# Nanobody design against ribosomal protein bL21

The target was bL21, a protein of the large subunit of the bacterial ribosome. Its binding site consisted of strands and adjoining loops, with hydrophobic side chains lying among polar and charged ones.

Target sequence: MYAVVRLAGEQVFVKPDDIIEVPKLDVVEGSTIRCEDVLLFSDGKDVKVGRPLVDGVSVLAEVLEHGKARKVIVFKMKRRKNYRRKNGHRQGFTRLKIKEISA

Starting nanobody: QVQLVESGGGSVQAGGSLRLSCAASGYSGNFFLNAWFRQAPGKGDERVAVILPGFRLINYADSVKGRFTISQDNAKNTVYLQMNSLKPEDTALYYCASLVQEGGEVSELNWGQGTQVTVSS

Here is the predicted structure of the unmutated complex.
Amino acid sequence: MYAVVRLAGEQVFVKPDDIIEVPKLDVVEGSTIRCEDVLLFSDGKDVKVGRPLVDGVSVLAEVLEHGKARKVIVFKMKRRKNYRRKNGHRQGFTRLKIKEISA
Amino acid sequence: QVQLVESGGGSVQAGGSLRLSCAASGYSGNFFLNAWFRQAPGKGDERVAVILPGFRLINYADSVKGRFTISQDNAKNTVYLQMNSLKPEDTALYYCASLVQEGGEVSELNWGQGTQVTVSS
């Protein structure tokens, strides 16, 4: 059983019990959210593709935490000839646990 | 915007083969999901094949399983449907849908116009 859902403007492949990270959502840690933006659903035998969305399918997810993406230090492109100031622009994220896919 | 153009349709006798192509243009990205559908005259749409390449998942409708093969060429942004052992009931307008993975894009499926397949007995 799996689905492709739209979460925070991204397409995400999910299965029950998956832990995923998406761009930050305005939701309370510890709460449960239901995503109805299902683009594809499979029960393991058949596949339904949305037109634009799959009717009667939703994904239940628990909000685990919010955070900031870790800085990425890229030093393979610069041969240390000219030091550049490290600038981190960290995007917020929300970590979710997929509880169930309700069909 | 991503545009999908199907090709490779035509007329063939029962037992024959055809290879359909679905080419994406307007972007050069990786496919997240591709699907082939068909619509016979007077019938609803039928999902024929689905591929999620990043997850190595392929699904076929029971009516075509063992006869049709979906594949892709990421370098050409093209999805193929190899149709073997064609039957008159395979006669339909075949069209594709794609979801490409590219930053900043709305995550809606893009649909092609279709290519006609006619299988004569």

Numbering is sequential along each chain and follows no antibody scheme. At the start, the binder's CDR1 lay against target Val4, Gln11 and Leu40, and CDR2 against Tyr2, Phe13, Lys45 and Val47. CDR3 met target Arg6, Gln11, Val49 and Gly50, while the framework reached Val47, Val49 and Arg51. Every structure and effect reported here was computed, not measured. All swaps are in the binder, and each variant was made from, and compared with, the best design so far, called the parent.

1. L52F+F55E+N59W+L99V. Binder Leu52 and Phe55 rested on target Phe13, and Leu99 on target Gln11. Asn59 contacted target Val47 and hydrogen-bonded to the Lys45 backbone. The prediction was for a worse binder, and the starting design stayed. No reliable pose emerged, but glutamate may have suited the Phe13 ring poorly, and tryptophan may have forfeited the hydrogen bond.

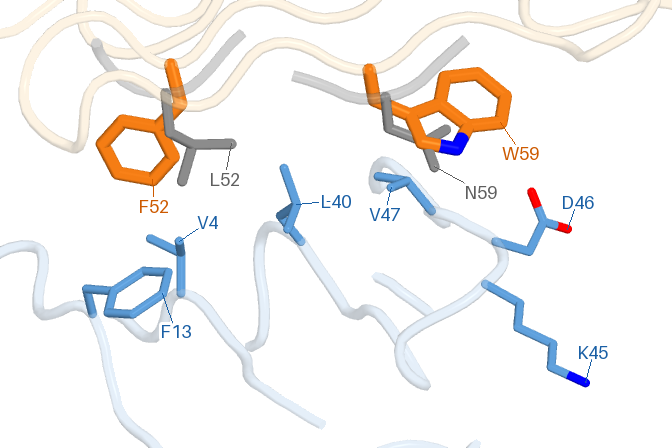
N59W and L52F near target Phe13, Lys45 and Val47, with old side chains gray, new ones orange and target residues blue. In every panel, a dashed line is a polar contact in that particular model; the description keeps to bonds found in a majority of the models.

2. L99Y+S107Y. In CDR3, Leu99 lay against target Gln11, and the backbone of Ser107 hydrogen-bonded to target Arg6. The computed effect on binding was unfavorable. The variant could not be placed with confidence; two bulky rings may have crowded a loop that had to bring its backbone close to the target.

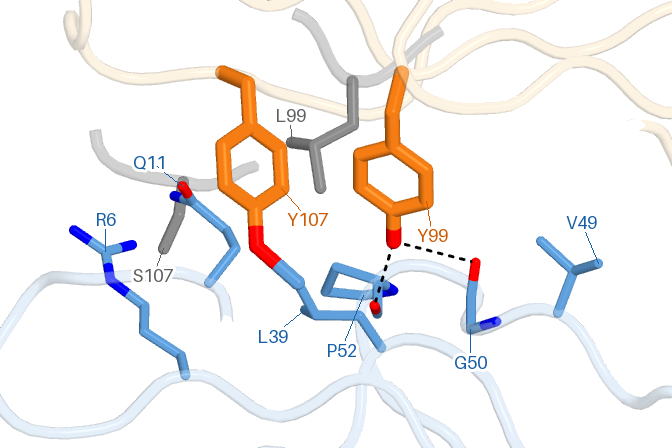
L99Y and S107Y near target Arg6, Gln11 and Leu39.

3. F32W+F55W+S107F+E108R. Binder Phe32 sat on target Val4 and Gln11, and Phe55 on target Phe13. Ser107 made its backbone bond to target Arg6, which Glu108 grazed. The variant was predicted to be a looser partner. Its contacts were uncertain, though larger rings and a positive charge near Arg6 were both plausible liabilities.

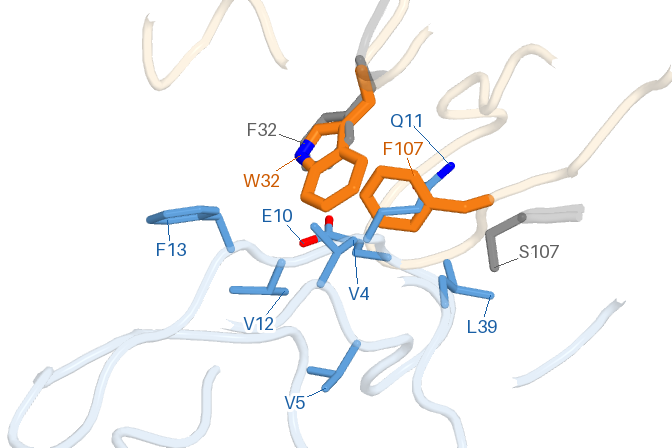
S107F and F32W overlaid on the parent's pose, near target Val4, Gln11, Phe13 and Leu39.

4. A35V+F55Y. Ala35 in CDR1 only just reached target Val49, while Phe55 in CDR2 lay on target Phe13. The pair strengthened predicted binding and became the parent. Val35 now packed against Val49, Tyr55 kept the ring contact, and the backbone of binder Val100 gained a hydrogen bond to target Gln11. Valine probably filled a small hydrophobic gap, although neither swap was tested alone.

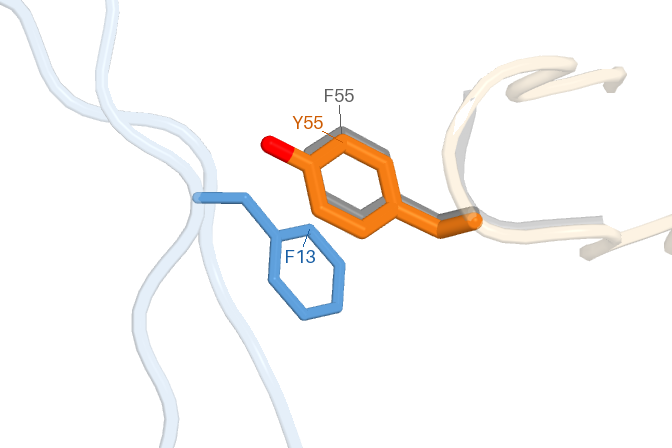
F55Y beside target Phe13.

5. V35Y+G103L. Binder Val35 sat against target Val49, whereas Gly103 in CDR3 had no lasting contact. In the prediction, this variant underperformed the parent by a wide margin. It had no dependable pose. A space that suited valine may have been too small for tyrosine, or the loop may have needed glycine's flexibility.

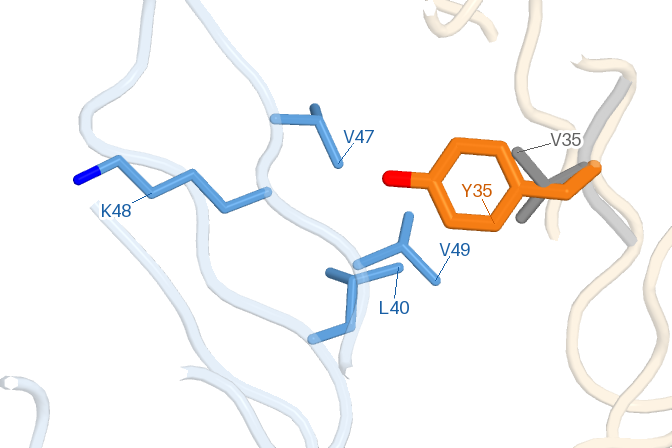
V35Y overlaid on the parent's pose, near target Leu40, Val47 and Val49.

6. F32V+L33R+Y55F+G103D. Binder Phe32 spanned target Val4, Gln11, Val12 and Phe13. Leu33 met target Leu40, Tyr55 met Phe13, and Gly103 had no regular partner. The variant was modelled as a far weaker binder, with no clear placement. Shrinking Phe32 and setting a charge against Leu40 were likelier causes than restoring the original Phe55, and losing the glycine may have contributed.

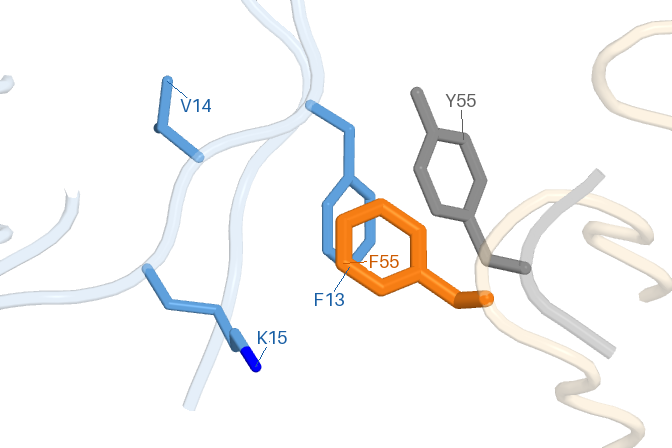
Y55F overlaid on the parent's pose, near target Phe13, Val14 and Lys15.

7. Y55S+L109Q. Binder Tyr55 covered target Phe13, and Leu109 in CDR3 brushed target Val49 and Gly50. The result was expected to be a much worse binder. Its pose was unresolved, but both swaps put polar groups in place of carbon-rich side chains, presumably leaving these nonpolar patches poorly covered.

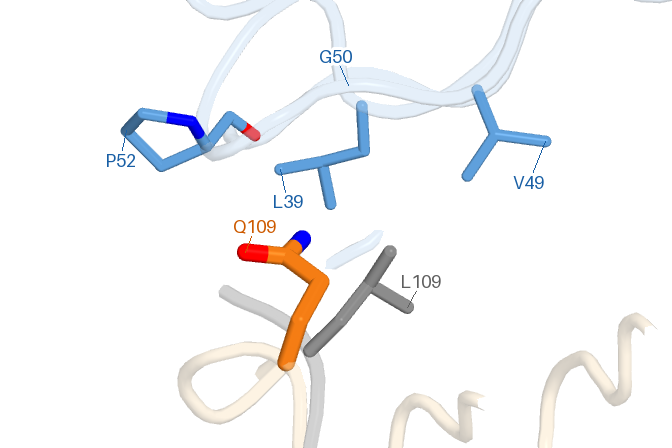
L109Q overlaid on the parent's pose, near target Leu39, Val49 and Gly50.

8. L99V+G103Q. Binder Leu99 leaned on target Gln11, and Gly103 made no sustained contact. The computed verdict was strongly unfavorable, and no new contacts could be trusted. Valine is shorter than leucine and branches closer to the backbone, so it may have fitted poorly. However, every variant that replaced Gly103 had fared badly, making a change in loop shape equally plausible.

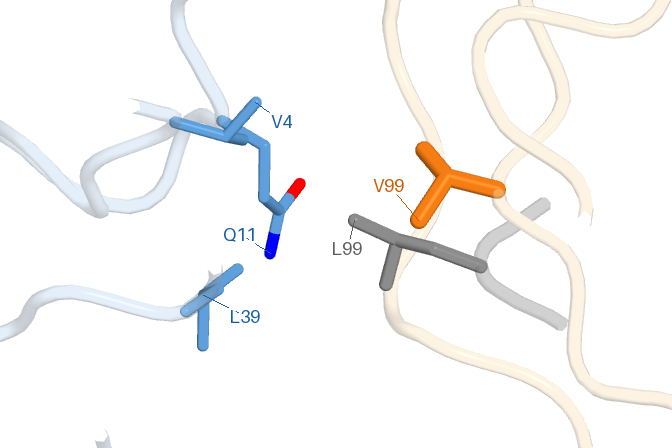
L99V near target Val4, Gln11 and Leu39.

9. L57I+E105P. Leu57 in CDR2 lay against target Tyr2 and Phe13, while Glu105 in CDR3 had no consistent partner. The variant was predicted to be a tighter partner for the target, and both swaps were carried forward. Ile57 met the same rings and Pro105 gained no contact, so the contacts did not explain the improvement. Proline may have stiffened CDR3 in a useful shape.

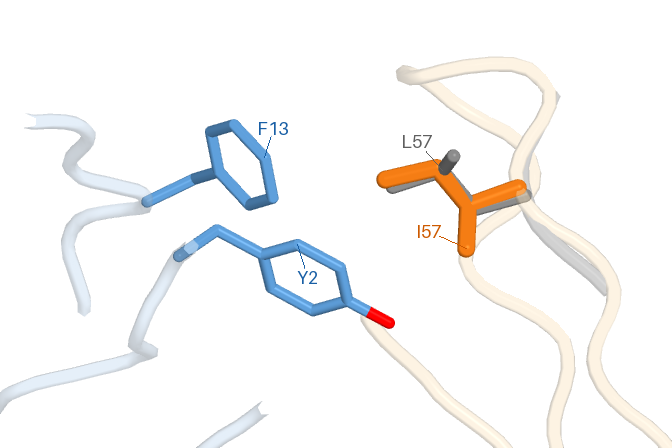
L57I beside target Tyr2 and Phe13.

10. R56G+E102A+V106K+S107G. Binder Arg56 and Glu102 lacked stable contacts. The Val106 backbone hydrogen-bonded to target Arg6, and Ser107 by now only skimmed target Arg6 and Leu39. The set strengthened modelled binding and became the parent. Gly56 remained unengaged, and the other contacts were light: Ala102 with target Gln11, Lys106 with Arg6, and Gly107 with Arg6, Gln11 and Leu39. These hardly accounted for the gain, though glycine may have let the loop settle closer.

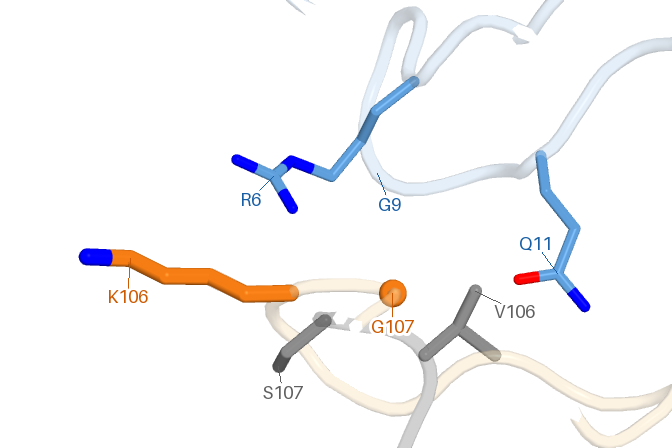
S107G and V106K near target Arg6, Gly9 and Gln11.

11. G54R+V100L+Q101E+L109F. Binder Gly54 had no lasting contact. Val100 bonded through its backbone to target Gln11, which Gln101 grazed, and Leu109 lightly touched target Leu39, Val49 and Gly50. The variant outperformed the parent in the prediction and replaced it. Phe109 packed against that same patch, and binder Lys106 came to rest on Gln11, while Arg54, Leu100 and Glu101 behaved like their predecessors. Fuller hydrophobic coverage by the ring was the likeliest reason, though it was not isolated.

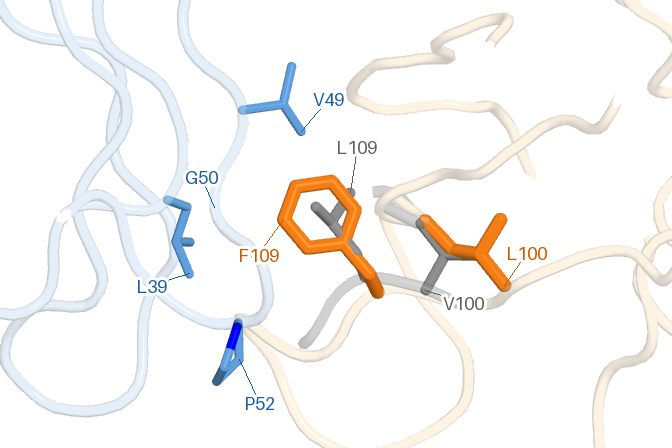
L109F and V100L, shown with target Leu39, Val49, Gly50 and Pro52.

12. F32H+L99M. Binder Phe32 contacted target Val4 and Gln11, and Leu99 contacted target Gln11 and Leu39. This was computed to be a far weaker binder than the parent. Met99 kept both partners, but His32 lost Val4. The contacts of binder Lys106 and the Gly107 backbone with Gln11 also went, as did a salt bridge from binder Arg47 to target Asp46. The smaller, more polar histidine may have loosened the whole interface, though methionine could have shared the blame.

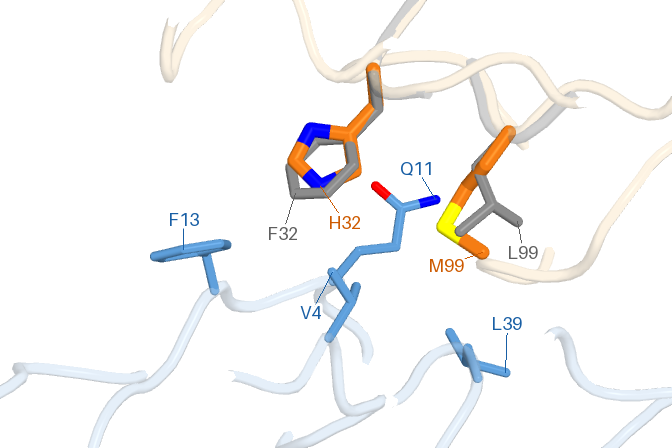
L99M and F32H near target Val4, Gln11, Phe13 and Leu39.

13. Y55F+I57V. Binder Tyr55 and Ile57 both rested on target Phe13, with Ile57 also reaching target Tyr2. The change was predicted to be about neutral, and the parent was retained. Phe55 and Val57 preserved those contacts, suggesting that neither the tyrosine hydroxyl nor isoleucine's extra carbon mattered much. That also pointed, indirectly, to Val35 as the useful part of variant 4.

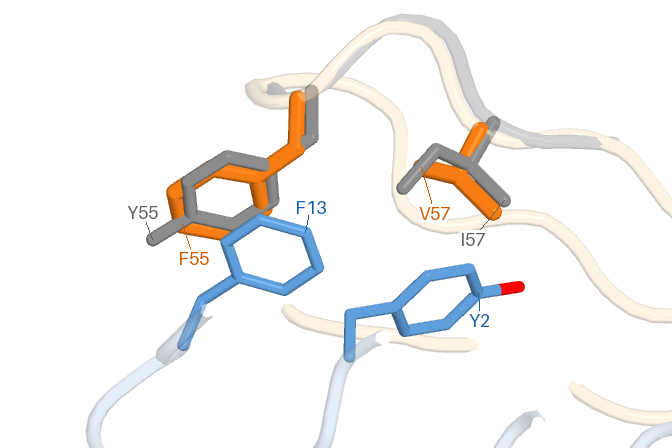
I57V and Y55F beside target Tyr2 and Phe13.

14. F32I+Y55T+L99I+L100T. Binder Phe32, Leu99 and the Leu100 backbone converged on target Gln11, the first two also meeting target Val4 and Leu39 respectively. Tyr55 lay on target Phe13. The predicted effect was strongly unfavorable, with no credible pose. All the new side chains branch next to the backbone and may have lacked the reach or shape of those they replaced.

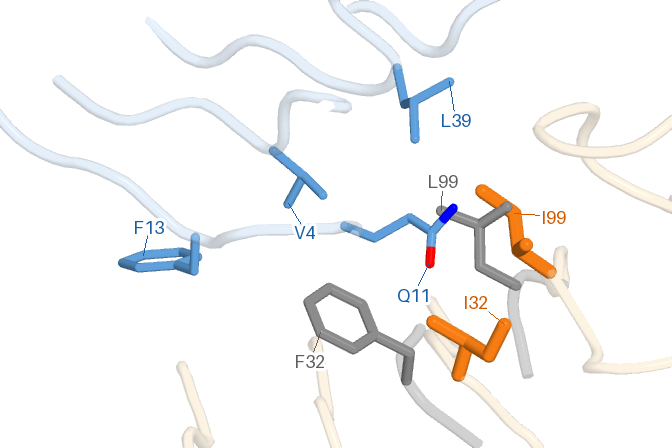
F32I and L99I near target Val4, Gln11, Phe13 and Leu39.

15. F32V+F109L. Binder Phe32 sat on target Val4 and Gln11, and Phe109 on target Leu39, Val49 and Gly50. The variant was expected to be a much looser partner. Val32 only grazed Val4, Leu109 only brushed Val49 and Gly50, and binder Lys106 no longer packed against Gln11. Removing the rings apparently left both patches underfilled, although their separate costs were unknown.

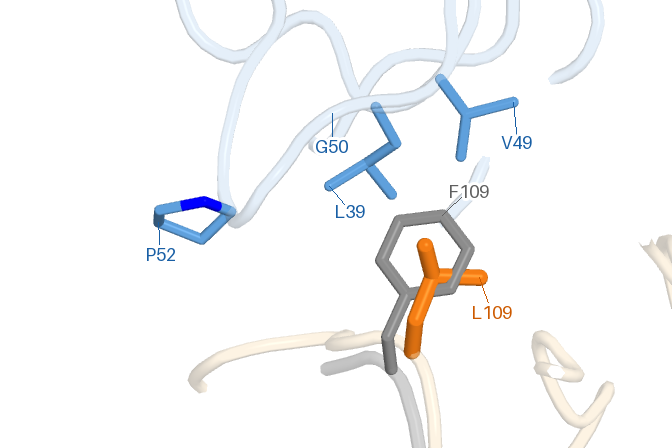
F109L near target Leu39, Val49, Gly50 and Pro52.

16. L52F+L99H+K106E+F109Y. Binder Leu52 met target Phe13, and Leu99 met target Gln11 and Leu39. Lys106 lay along target Glu10 and Gln11, while Phe109 covered target Leu39, Val49 and Gly50. These swaps greatly weakened predicted binding and left the pose uncertain. Glu106 may have been repelled by Glu10, His99 and Tyr109 may have been too polar for Leu39, and Phe52 may have crowded Phe13.

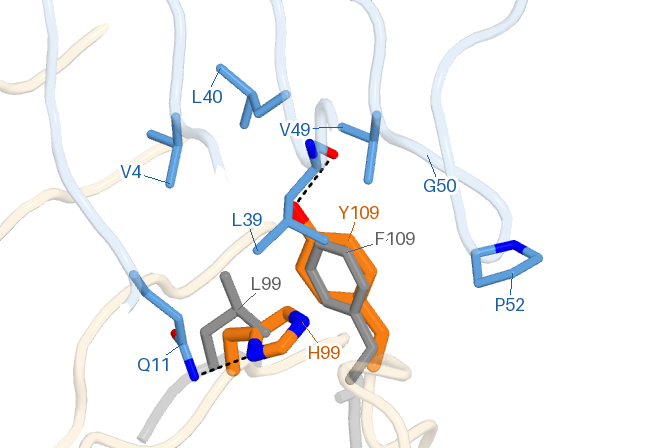
F109Y and L99H near target Gln11, Leu39, Val49 and Gly50.

17. L33R+Y55F+I57A+G107P. Binder Leu33 touched target Leu40, Tyr55 touched target Phe13, and Ile57 spanned target Tyr2 and Phe13. The Gly107 backbone hydrogen-bonded to target Arg6 and Gln11. The variant fell far short of the parent in computed binding and could not be reliably positioned. Proline restricts the backbone and lacks an amide hydrogen, so it may have disrupted that bonding. Arginine beside Leu40 and the short Ala57 were also suspects.

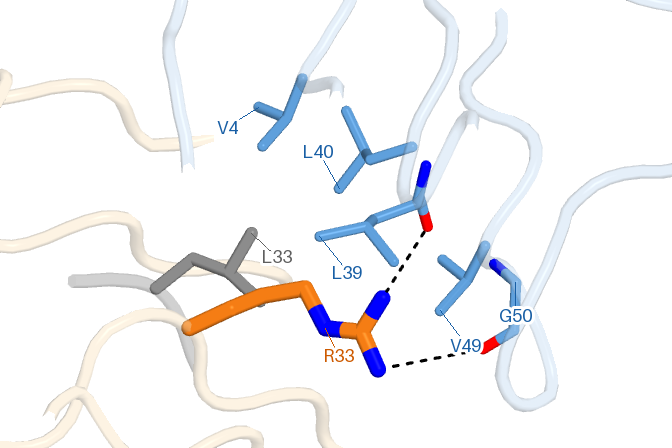
L33R near target Val4, Leu39, Leu40 and Val49.

The best design was variant 11, predicted to bind far better than the start. It carried A35V+G54R+F55Y+R56G+L57I+V100L+Q101E+E102A+E105P+V106K+S107G+L109F.

Final sequence: QVQLVESGGGSVQAGGSLRLSCAASGYSGNFFLNVWFRQAPGKGDERVAVILPRYGIINYADSVKGRFTISQDNAKNTVYLQMNSLKPEDTALYYCASLLEAGGPKGEFNWGQGTQVTVSS

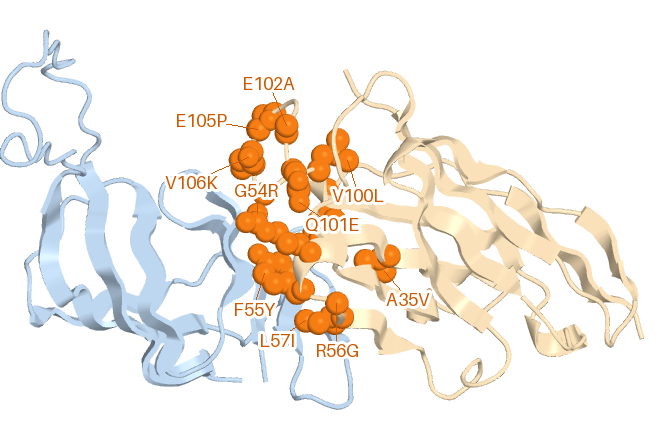
The whole final complex, with the target pale blue, the binder pale orange and side chains that differ from the start as orange spheres.

The predictions favored closely sized hydrophobic side chains on the target's nonpolar patches, although swaps always came in groups and each single-position preference is an inference. In the binder, that meant Phe32 on target Val4 and Gln11, Leu33 on target Leu40, Val35 on target Val49, Leu99 on target Gln11 and Leu39, and Phe109 across target Leu39, Val49 and Gly50. Around target Phe13 and Tyr2, they favored binder Leu52, tyrosine or phenylalanine at 55, and isoleucine or valine at 57.

The favored CDR3 also hydrogen-bonded to target Gln11 and Arg6 through its backbone, with Leu100 and Gly107 supplying the bonds and Lys106 lying beside target Glu10. Elsewhere, binder Phe37, Asp45, Tyr95 and Trp111 surrounded target Arg51, while binder Arg47, Val50 and Asn59 held the target stretch from Lys45 to Val47. Of these last two groups only Asn59 was ever varied, so their importance remained largely untested.

The predictions argued against smaller or polar residues at binder position 32, any of the tested replacements for Leu99, arginine at 33, loss of the ring at 55, glutamate at 106 and polar groups at 109. Extra bulk was no safe alternative, since tryptophan at 32, 55 or 59, tyrosine at 35, phenylalanine at 52 and aromatic residues or proline at 107 appeared only in losing variants. They also favored keeping Gly103, which may have shaped CDR3 without holding the target itself.